Scientist: The target is a DUF4404 family protein from a Myxococcales bacterium: MPRKRLQEALDALHQQLESTEELGAEDREALVEAIKDIQKALSVSRTAPPSSEGALSRRVYSLIEDLESSHPKVADLLRNVSESLANLGI

The starting nanobody, numbered sequentially, is: EVQLVESGGGLVQAGGSLGLSCSASGLTSPVLSRGWYRQAPGKQREFVARIYDDGSTSYADTVKGRFTISRDNAKNTVYLQMNSLKPEDTAVYYCSSLTEKLRAYWGQGTLVTVSS

This is the structural model for those sequences.
């Protein structure tokens, strides 16, 4: 279930980005990097233990804070991603 | 000038099959994902299928098991194989590409009509 929920959150994020107005360059780069890392996490072992900290989850959290006022729909979807990452211990 | 061109739409009977393709030209950035959406008259555009740059795929629940997305990166082409078609699959089908610059490109659409 947690990996399926993360996949669903990633799909919703892509759908929103296909209709989203241009982000600032820094936010764009950070978001693309996070998306690629999420994809990599989904392709690795389903039960891989997390490191001692959720580094990817923290990076997603920073994006939520950065985008919340300018792109609230993207920020909302990133909250779903963040919850799914936390459930996986990433 | 980026252009996405869908082809393969047409009239088909329920239970039949149809293959769509979408050829891209002019893309200057790597893609994050490519996908298919559809819009029936009077309805909102809805997600159908996506293929990510690593080759993984995702589908809307309404088409799982019946539709298959695939790609040919050398031709910059994405495909949608539609099997076991139902009248509710009738729609204009649009392809999309989302690049690493988070720029989305859309095709003009191809009409699929499924008669009962």
């Amino acid at each position: 279930m947690p990996r399926k929920r993360l996949q669903e959150a990633l799909d919703a994020l892509h759908q929103q980005l296909e209709s989203t107005e241009e982000l600032g360059a820094e936010d764009r780069e950070a978001l693309v990097e996070a998306i690629k890392d999420i994809q990599k996490a989904l392709s690795v072992s389903r039960t891989a233990p997390p490191s001692s900290e959720g580094a990817l989850s923290r990076r997603v959290y920073s994006l939520i804070e950065d985008l919340e006022s300018s792109h609230p729909k993207v920020a909302d979807l990133l909250r779903n991603v963040s919850e799914s990452l936390a459930n996986l211990g990433i | 000038e980026v252009q996405l061109v869908e082809s393969g739409g047409g009239l088909v009977q329920a239970g039949g099959s149809l293959g769509l393709s979408c050829s891209a030209s002019g893309l200057t950035s790597p893609v994050l994902s490519r996908g298919w959406y559809r819009q029936a008259p009077g309805k909102q555009r809805e997600f159908v299928a996506r293929i990510y740059d690593d080759g993984s795929t995702s589908y809307a629940d309404t088409v799982k098991g019946r539709f298959t997305i695939s790609r040919d990166n050398a031709k910059n082409t994405v495909y949608l194989q539609m099997n076991s078609l139902k009248p509710e699959d009738t729609a204009v089908y649009y392809c999309s590409s989302l690049t690493e610059k988070l720029r989305a490109y859309w095709g003009q659409g191809t009409l699929v009509t499924v008669s009962s």

Where does it sit?

Colleague: On a helical surface, with the target's Asp11, His14 and Glu18 along one stretch and Val32, Ile35 and Gln39 along another. All structures and binding effects here are computed, not measured. Each trial mutates the nanobody and is compared with the baseline, the best design so far. The contact partners I name belong to the target.

Scientist: What does aspartate 53 to glycine do in CDR2?

Colleague: The aspartate hydrogen-bonds to Gln39. The mutant ranks better and becomes the baseline. Glycine makes no steady contact, though the nanobody's Leu32 now reaches Ile35. Perhaps the charge was unhelpful; the contacts don't settle it.

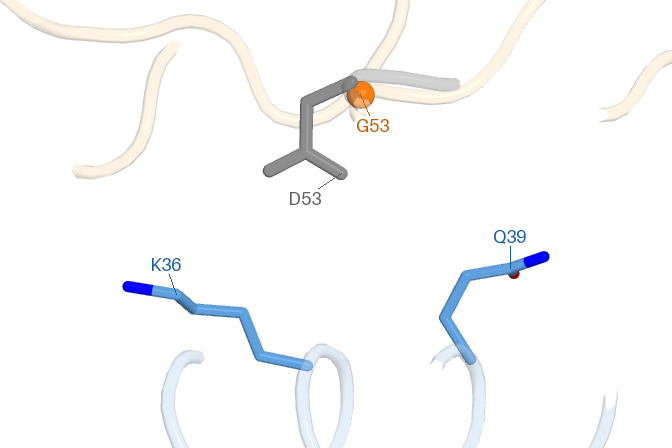
Aspartate 53 to glycine near Lys36 and Gln39, with the old side chain gray, the new orange and target residues blue. The close-ups each come from a single predicted structure, whose polar contacts are dashed; a bond that most other predictions lack is treated as absent in the text.

Scientist: And leucine 98 to valine, in CDR3?

Colleague: Leucine rests against Leu17 and Glu18. Valine ranks far worse, with no reliable pose. It may be too short to reach them.

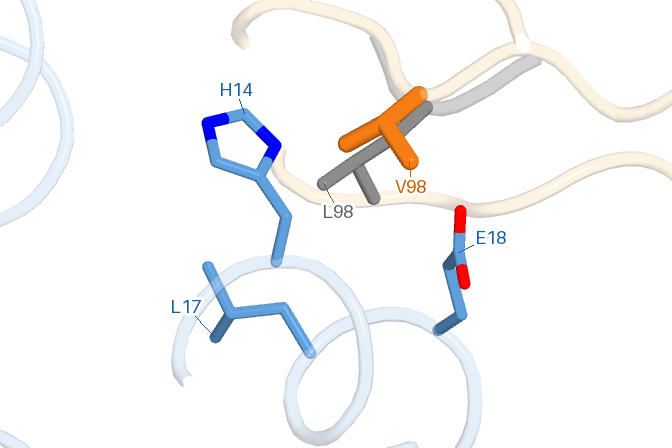
Leucine 98 to valine near His14, Leu17 and Glu18.

Scientist: Leucine 98 to lysine, at those same contacts?

Colleague: Much less likely to bind, by the model, and again the pose is uncertain. Despite the nearby Glu18, this spot probably needs hydrophobic bulk more than charge.

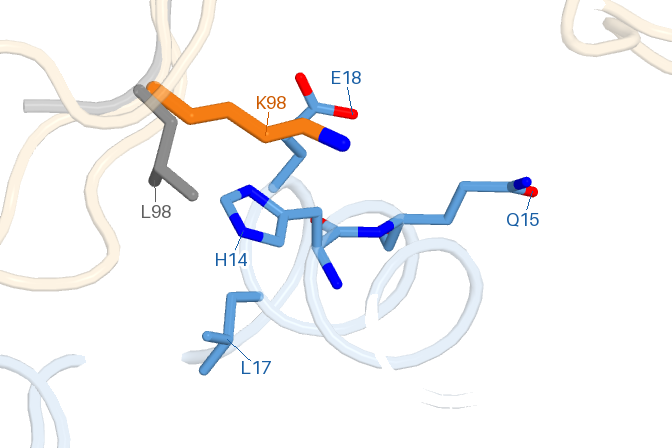
Leucine 98 to lysine, overlaid on the earlier pose near His14, Leu17 and Glu18.

Scientist: What about aspartate 54 to histidine with serine 56 to isoleucine?

Colleague: In CDR2, the aspartate lies against Gln39 and the serine hydrogen-bonds to it. The pair is predicted to be advantageous and joins the baseline. Both still touch Gln39, while histidine adds Lys40 and Ser43, and isoleucine Leu42 and Ser43. New backbone hydrogen bonds reach Gln39 and Gln7. The wider footprint plausibly helps.

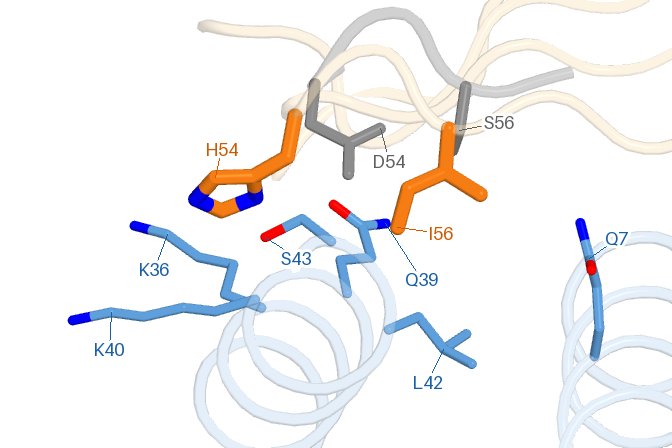
Aspartate 54 to histidine and serine 56 to isoleucine near Gln39, Lys40, Leu42 and Ser43.

Scientist: Glycine 53 to asparagine?

Colleague: Glycine's backbone now hydrogen-bonds to Gln39. The mutation is predicted to be tolerated, with no gain, so the baseline stays. Asparagine only grazes Gln39, suggesting that this side chain contributes little.

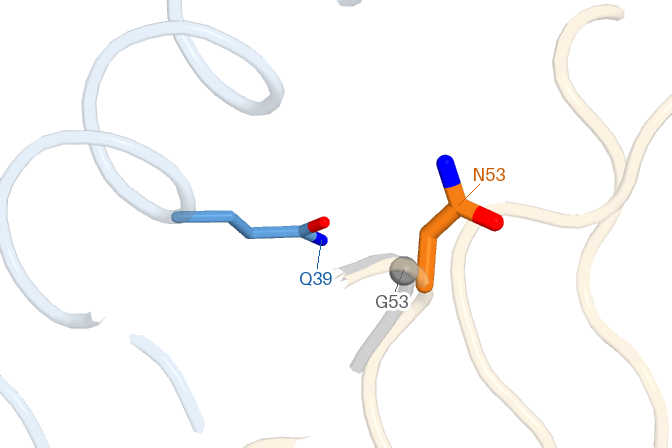
Glycine 53 to asparagine beside Gln39.

Scientist: Leucine 32 to isoleucine, threonine 57 to valine and leucine 102 to asparagine?

Colleague: Leu32, in CDR1, covers Val32, Ile35 and Lys36, and its backbone bonds to Gln39. Thr57's backbone bonds to Gln7. Leu102, in CDR3, nestles against Leu17, Leu23, Arg28 and Val32. The trial ranks worse. Isoleucine keeps only Val32, valine preserves the Gln7 bond, and asparagine makes just a backbone bond to Arg28. Lost hydrophobic packing is the likely cost.

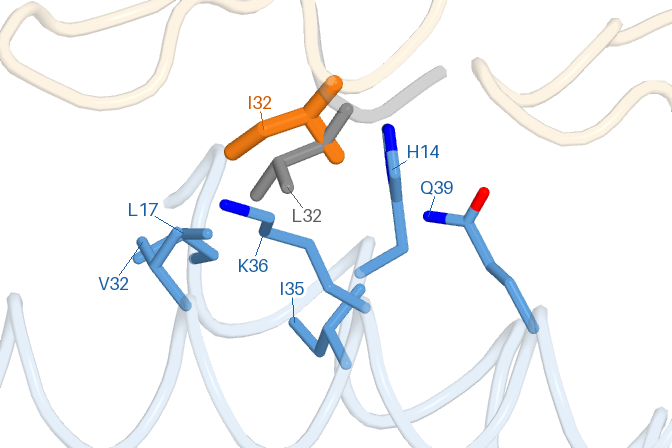
Leucine 32 to isoleucine near Val32, Ile35 and Lys36.

Scientist: Glycine 53 to serine, serine 96 to aspartate and leucine 98 to phenylalanine?

Colleague: Glycine has its backbone bond to Gln39, Ser96 in CDR3 hydrogen-bonds to Glu18, and Leu98 touches His14, Leu17 and Glu18. The combination is predicted to destabilize the complex. The new serine adds a bond to Gln39 and phenylalanine keeps leucine's partners, but aspartate puts a negative charge beside Glu18. I suspect that repulsion.

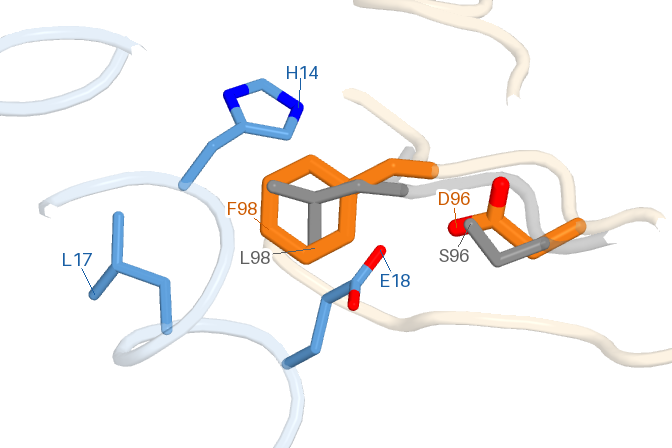
Leucine 98 to phenylalanine and serine 96 to aspartate near His14, Leu17 and Glu18.

Scientist: Tyrosine 52 to asparagine, threonine 57 to valine and serine 96 to lysine?

Colleague: Tyr52, in CDR2, lies against Leu10, His14 and Gln39 and hydrogen-bonds to Asp11. Thr57 bonds to Gln7, and Ser96 to Glu18. This ranks far worse, and the model cannot place it confidently. Losing the ring could leave a gap, or lysine could crowd the interface.

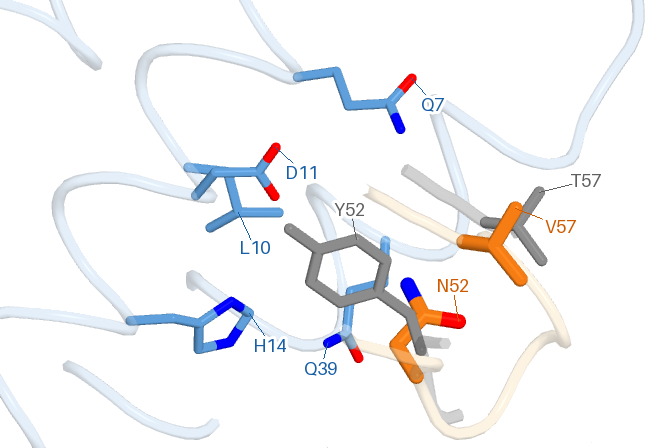
Tyrosine 52 to asparagine and threonine 57 to valine near Gln7, Leu10, Asp11 and His14.

Scientist: Leucine 32 to methionine, leucine 98 to proline and glutamate 100 to aspartate?

Colleague: The leucines cover the Ile35 and Leu17 patches, respectively, while Glu100 in CDR3 touches Val32 and forms a salt bridge with Lys36. The set is predicted to be severely damaging. No dependable pose emerges, but proline may distort the loop, and aspartate has less reach.

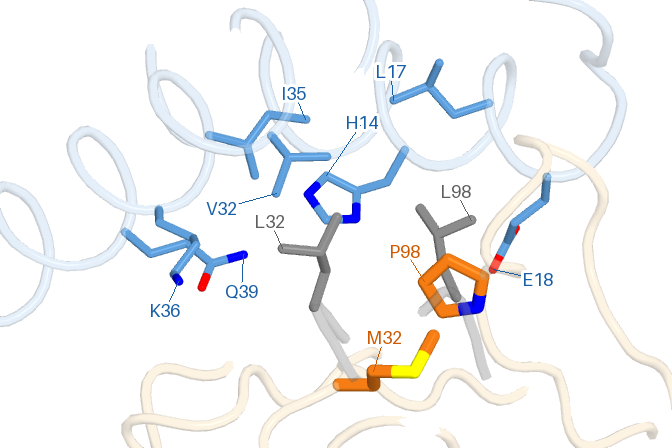
Leucine 32 to methionine and leucine 98 to proline, overlaid on the earlier pose near Leu17, Val32 and Ile35.

Scientist: Leucine 32 to phenylalanine with serine 33 to asparagine?

Colleague: Leu32 sits on the Ile35 patch, and Ser33 hydrogen-bonds to His14. The pair ranks much worse. Both new residues touch His14, but the backbone bond to Gln39 goes, and the nanobody's Tyr52 leaves Leu10 and Gln39. The extra bulk may displace neighbors.

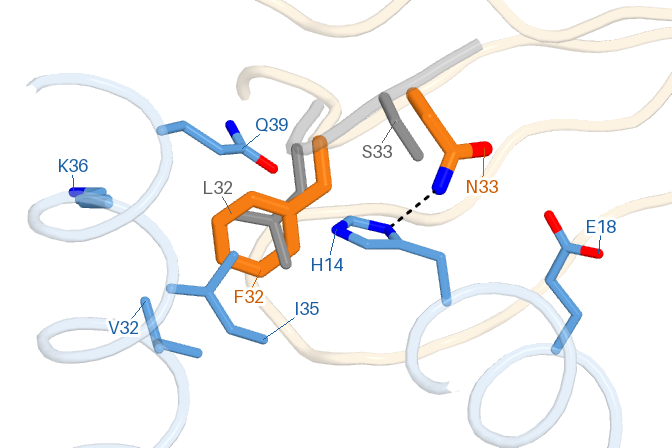
Leucine 32 to phenylalanine and serine 33 to asparagine near His14, Val32 and Ile35.

Scientist: Serine 33 to alanine, threonine 57 to valine and serine 58 to lysine?

Colleague: These hydrogen-bond to His14, Gln7 and Asp11, respectively. The mutant is far less likely to bind, by the model. Lysine gains a salt bridge with Asp11 and valine keeps its backbone bond, but alanine hardly meets His14, and the nanobody's framework residues Tyr37 and Phe47 leave Gln15. The bridge apparently cannot compensate.

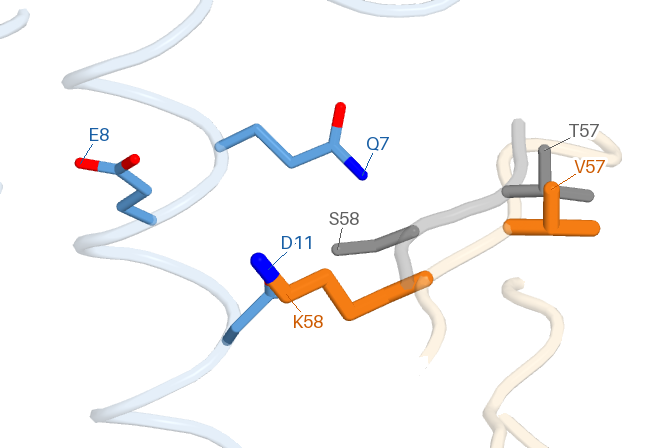
Serine 58 to lysine and threonine 57 to valine near Gln7, Glu8 and Asp11.

Scientist: Leucine 32 to glutamine with leucine 102 to lysine?

Colleague: The leucines flank the target's Val32. Replacing them is predicted to destabilize the complex greatly, leaving no trustworthy pose. Polar groups probably suit this greasy surface poorly, and Arg28 may repel lysine.

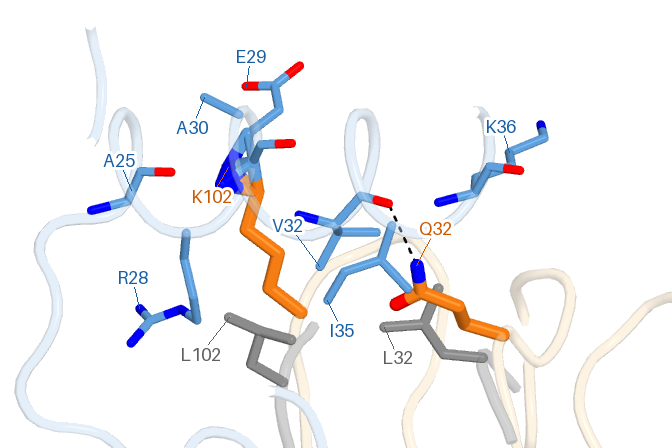
Leucine 102 to lysine and leucine 32 to glutamine near Arg28, Val32 and Ile35.

Scientist: Glycine 53 to alanine, histidine 54 to valine and lysine 101 to serine?

Colleague: Glycine bonds to Gln39, histidine touches Gln39, Lys40 and Ser43, and Lys101 in CDR3 brushes Arg28. The trio is predicted to stabilize the complex and becomes the baseline. Alanine keeps the backbone bond, valine adds another to Gln39 while packing against it and Ser43, and serine still only brushes Arg28. CDR2 may sit more snugly, though no single mutation can take credit.

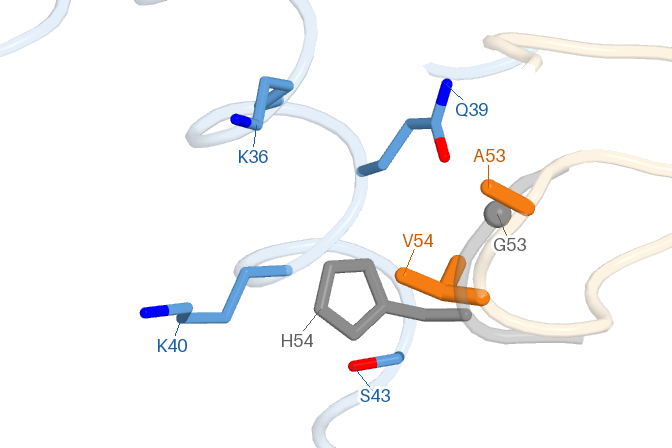
Histidine 54 to valine and glycine 53 to alanine near Gln39, Lys40 and Ser43.

Scientist: Isoleucine 56 to serine?

Colleague: Isoleucine leans on Leu42 and Ser43. The reversal ranks worse. Serine makes no lasting contact, and the nanobody's Ala53 and Val54 lose their bonds to Gln39. Isoleucine's packing seems to anchor the loop.

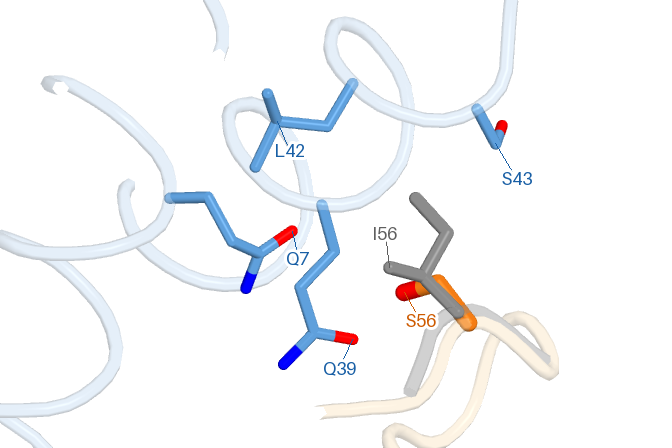
Isoleucine 56 to serine near Gln39, Leu42 and Ser43.

Scientist: Leucine 32, alanine 53 and leucine 102, each to valine?

Colleague: Leu32 now touches Ile35 and Lys36, Ala53 bonds to Gln39, and Leu102 meets Arg28, Leu31 and Val32. The trial ranks far worse. Position 53 keeps its bond, but 32 barely reaches the target and 102 loses Leu31. Length appears to matter alongside hydrophobicity.

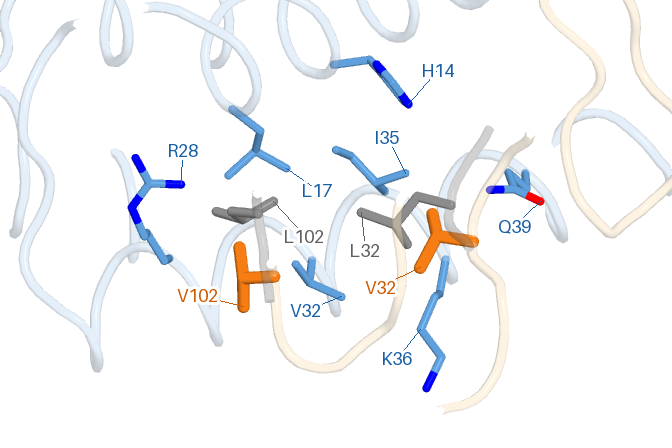
Leucines 32 and 102 to valine near Arg28, Val32 and Ile35.

Scientist: Leucine 102 to threonine, on its own?

Colleague: That leucine lies against Arg28, Leu31 and Val32. The mutation is predicted to be very damaging. Threonine just skims Arg28, probably too short and polar to cover the patch.

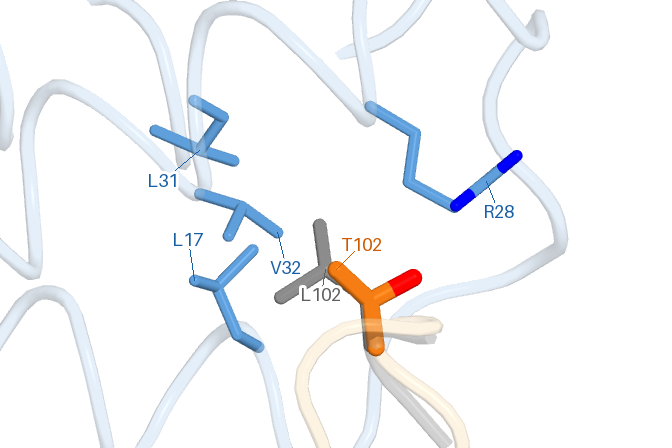
Leucine 102 to threonine near Arg28, Leu31 and Val32.

Scientist: Leucine 32 to methionine, serine 58 to threonine and leucine 98 to glutamine?

Colleague: The leucines hold the Ile35 and Leu17 patches, and Ser58 bonds to Gln7 and Asp11. By the model, binding becomes much less likely. Methionine touches only Val32, threonine keeps only Asp11, and glutamine scarcely meets leucine's partners. Thinner packing is a plausible cause.

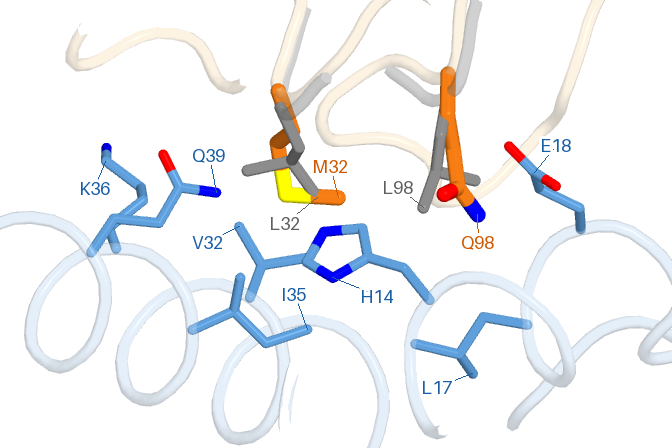
Leucine 32 to methionine and leucine 98 to glutamine near Leu17, Val32 and Ile35.

Scientist: Tyrosine 52 to glutamate, alanine 53 to glycine and arginine 103 to lysine?

Colleague: Tyrosine spans Leu10, Asp11, His14 and Gln39, alanine bonds to Gln39, and Arg103 in CDR3 has no steady partner. This ranks far worse. Glycine and lysine make no stable contact, while glutamate packs only on Gln39 and sits near Asp11. Repulsion and the missing ring probably both hurt.

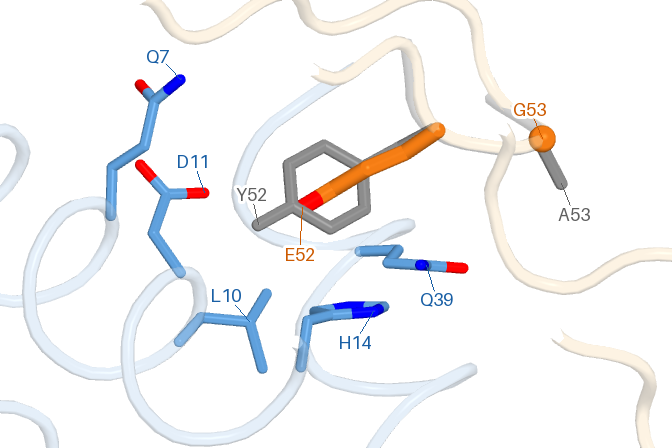
Tyrosine 52 to glutamate and alanine 53 to glycine near Asp11, His14 and Gln39.

Scientist: Leucine 98 to phenylalanine with serine 101 to lysine?

Colleague: Leucine contacts His14, Leu17 and Glu18, and serine grazes Arg28. The pair ranks about level with the baseline, which stays. Both keep those contacts, although the nanobody's Ser96 loses its bond to Glu18. Position 98 seems to accept a larger hydrophobic group.

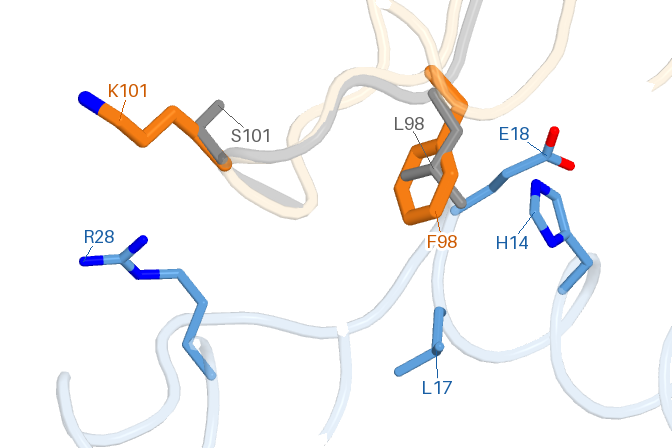
Leucine 98 to phenylalanine and serine 101 to lysine near His14, Leu17, Glu18 and Arg28.

Scientist: Which design is best overall?

Colleague: The one carrying Ala53, Val54, Ile56 and Ser101. It ranks far better than the start, with a confidently predicted interface: EVQLVESGGGLVQAGGSLGLSCSASGLTSPVLSRGWYRQAPGKQREFVARIYAVGITSYADTVKGRFTISRDNAKNTVYLQMNSLKPEDTAVYYCSSLTESLRAYWGQGTLVTVSS

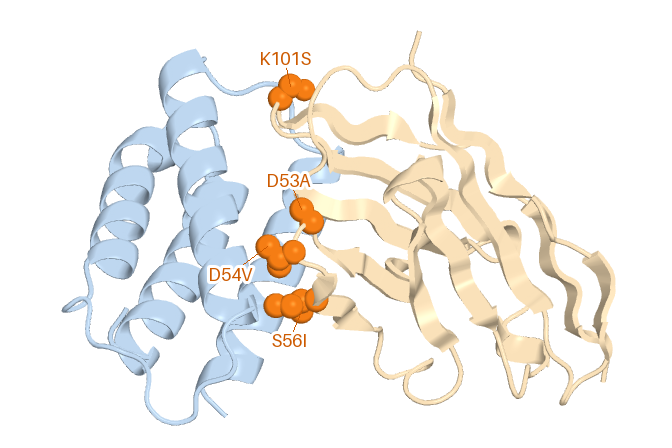
The final complex, with the target pale blue, the nanobody pale orange and changed side chains as orange spheres.

Scientist: So what does this target want?

Colleague: The predictions favor hydrophobic side chains with enough reach: leucine at 32 against Ile35, leucine or phenylalanine at 98 against Leu17, leucine at 102 against Leu31 and Val32, and isoleucine at 56 against Leu42. They favor tyrosine at 52 and compact, uncharged residues at 53 and 54, whose backbones bond to Gln39.

The best design also keeps serines at 33, 58 and 96 for hydrogen bonds, Arg50 paired with the target's Asp11 and Glu18, and Glu100 paired with its Lys36, though none is tested alone. The predictions argue against shortening the hydrophobic anchors, making them polar, or placing negative charge beside Asp11 or Glu18.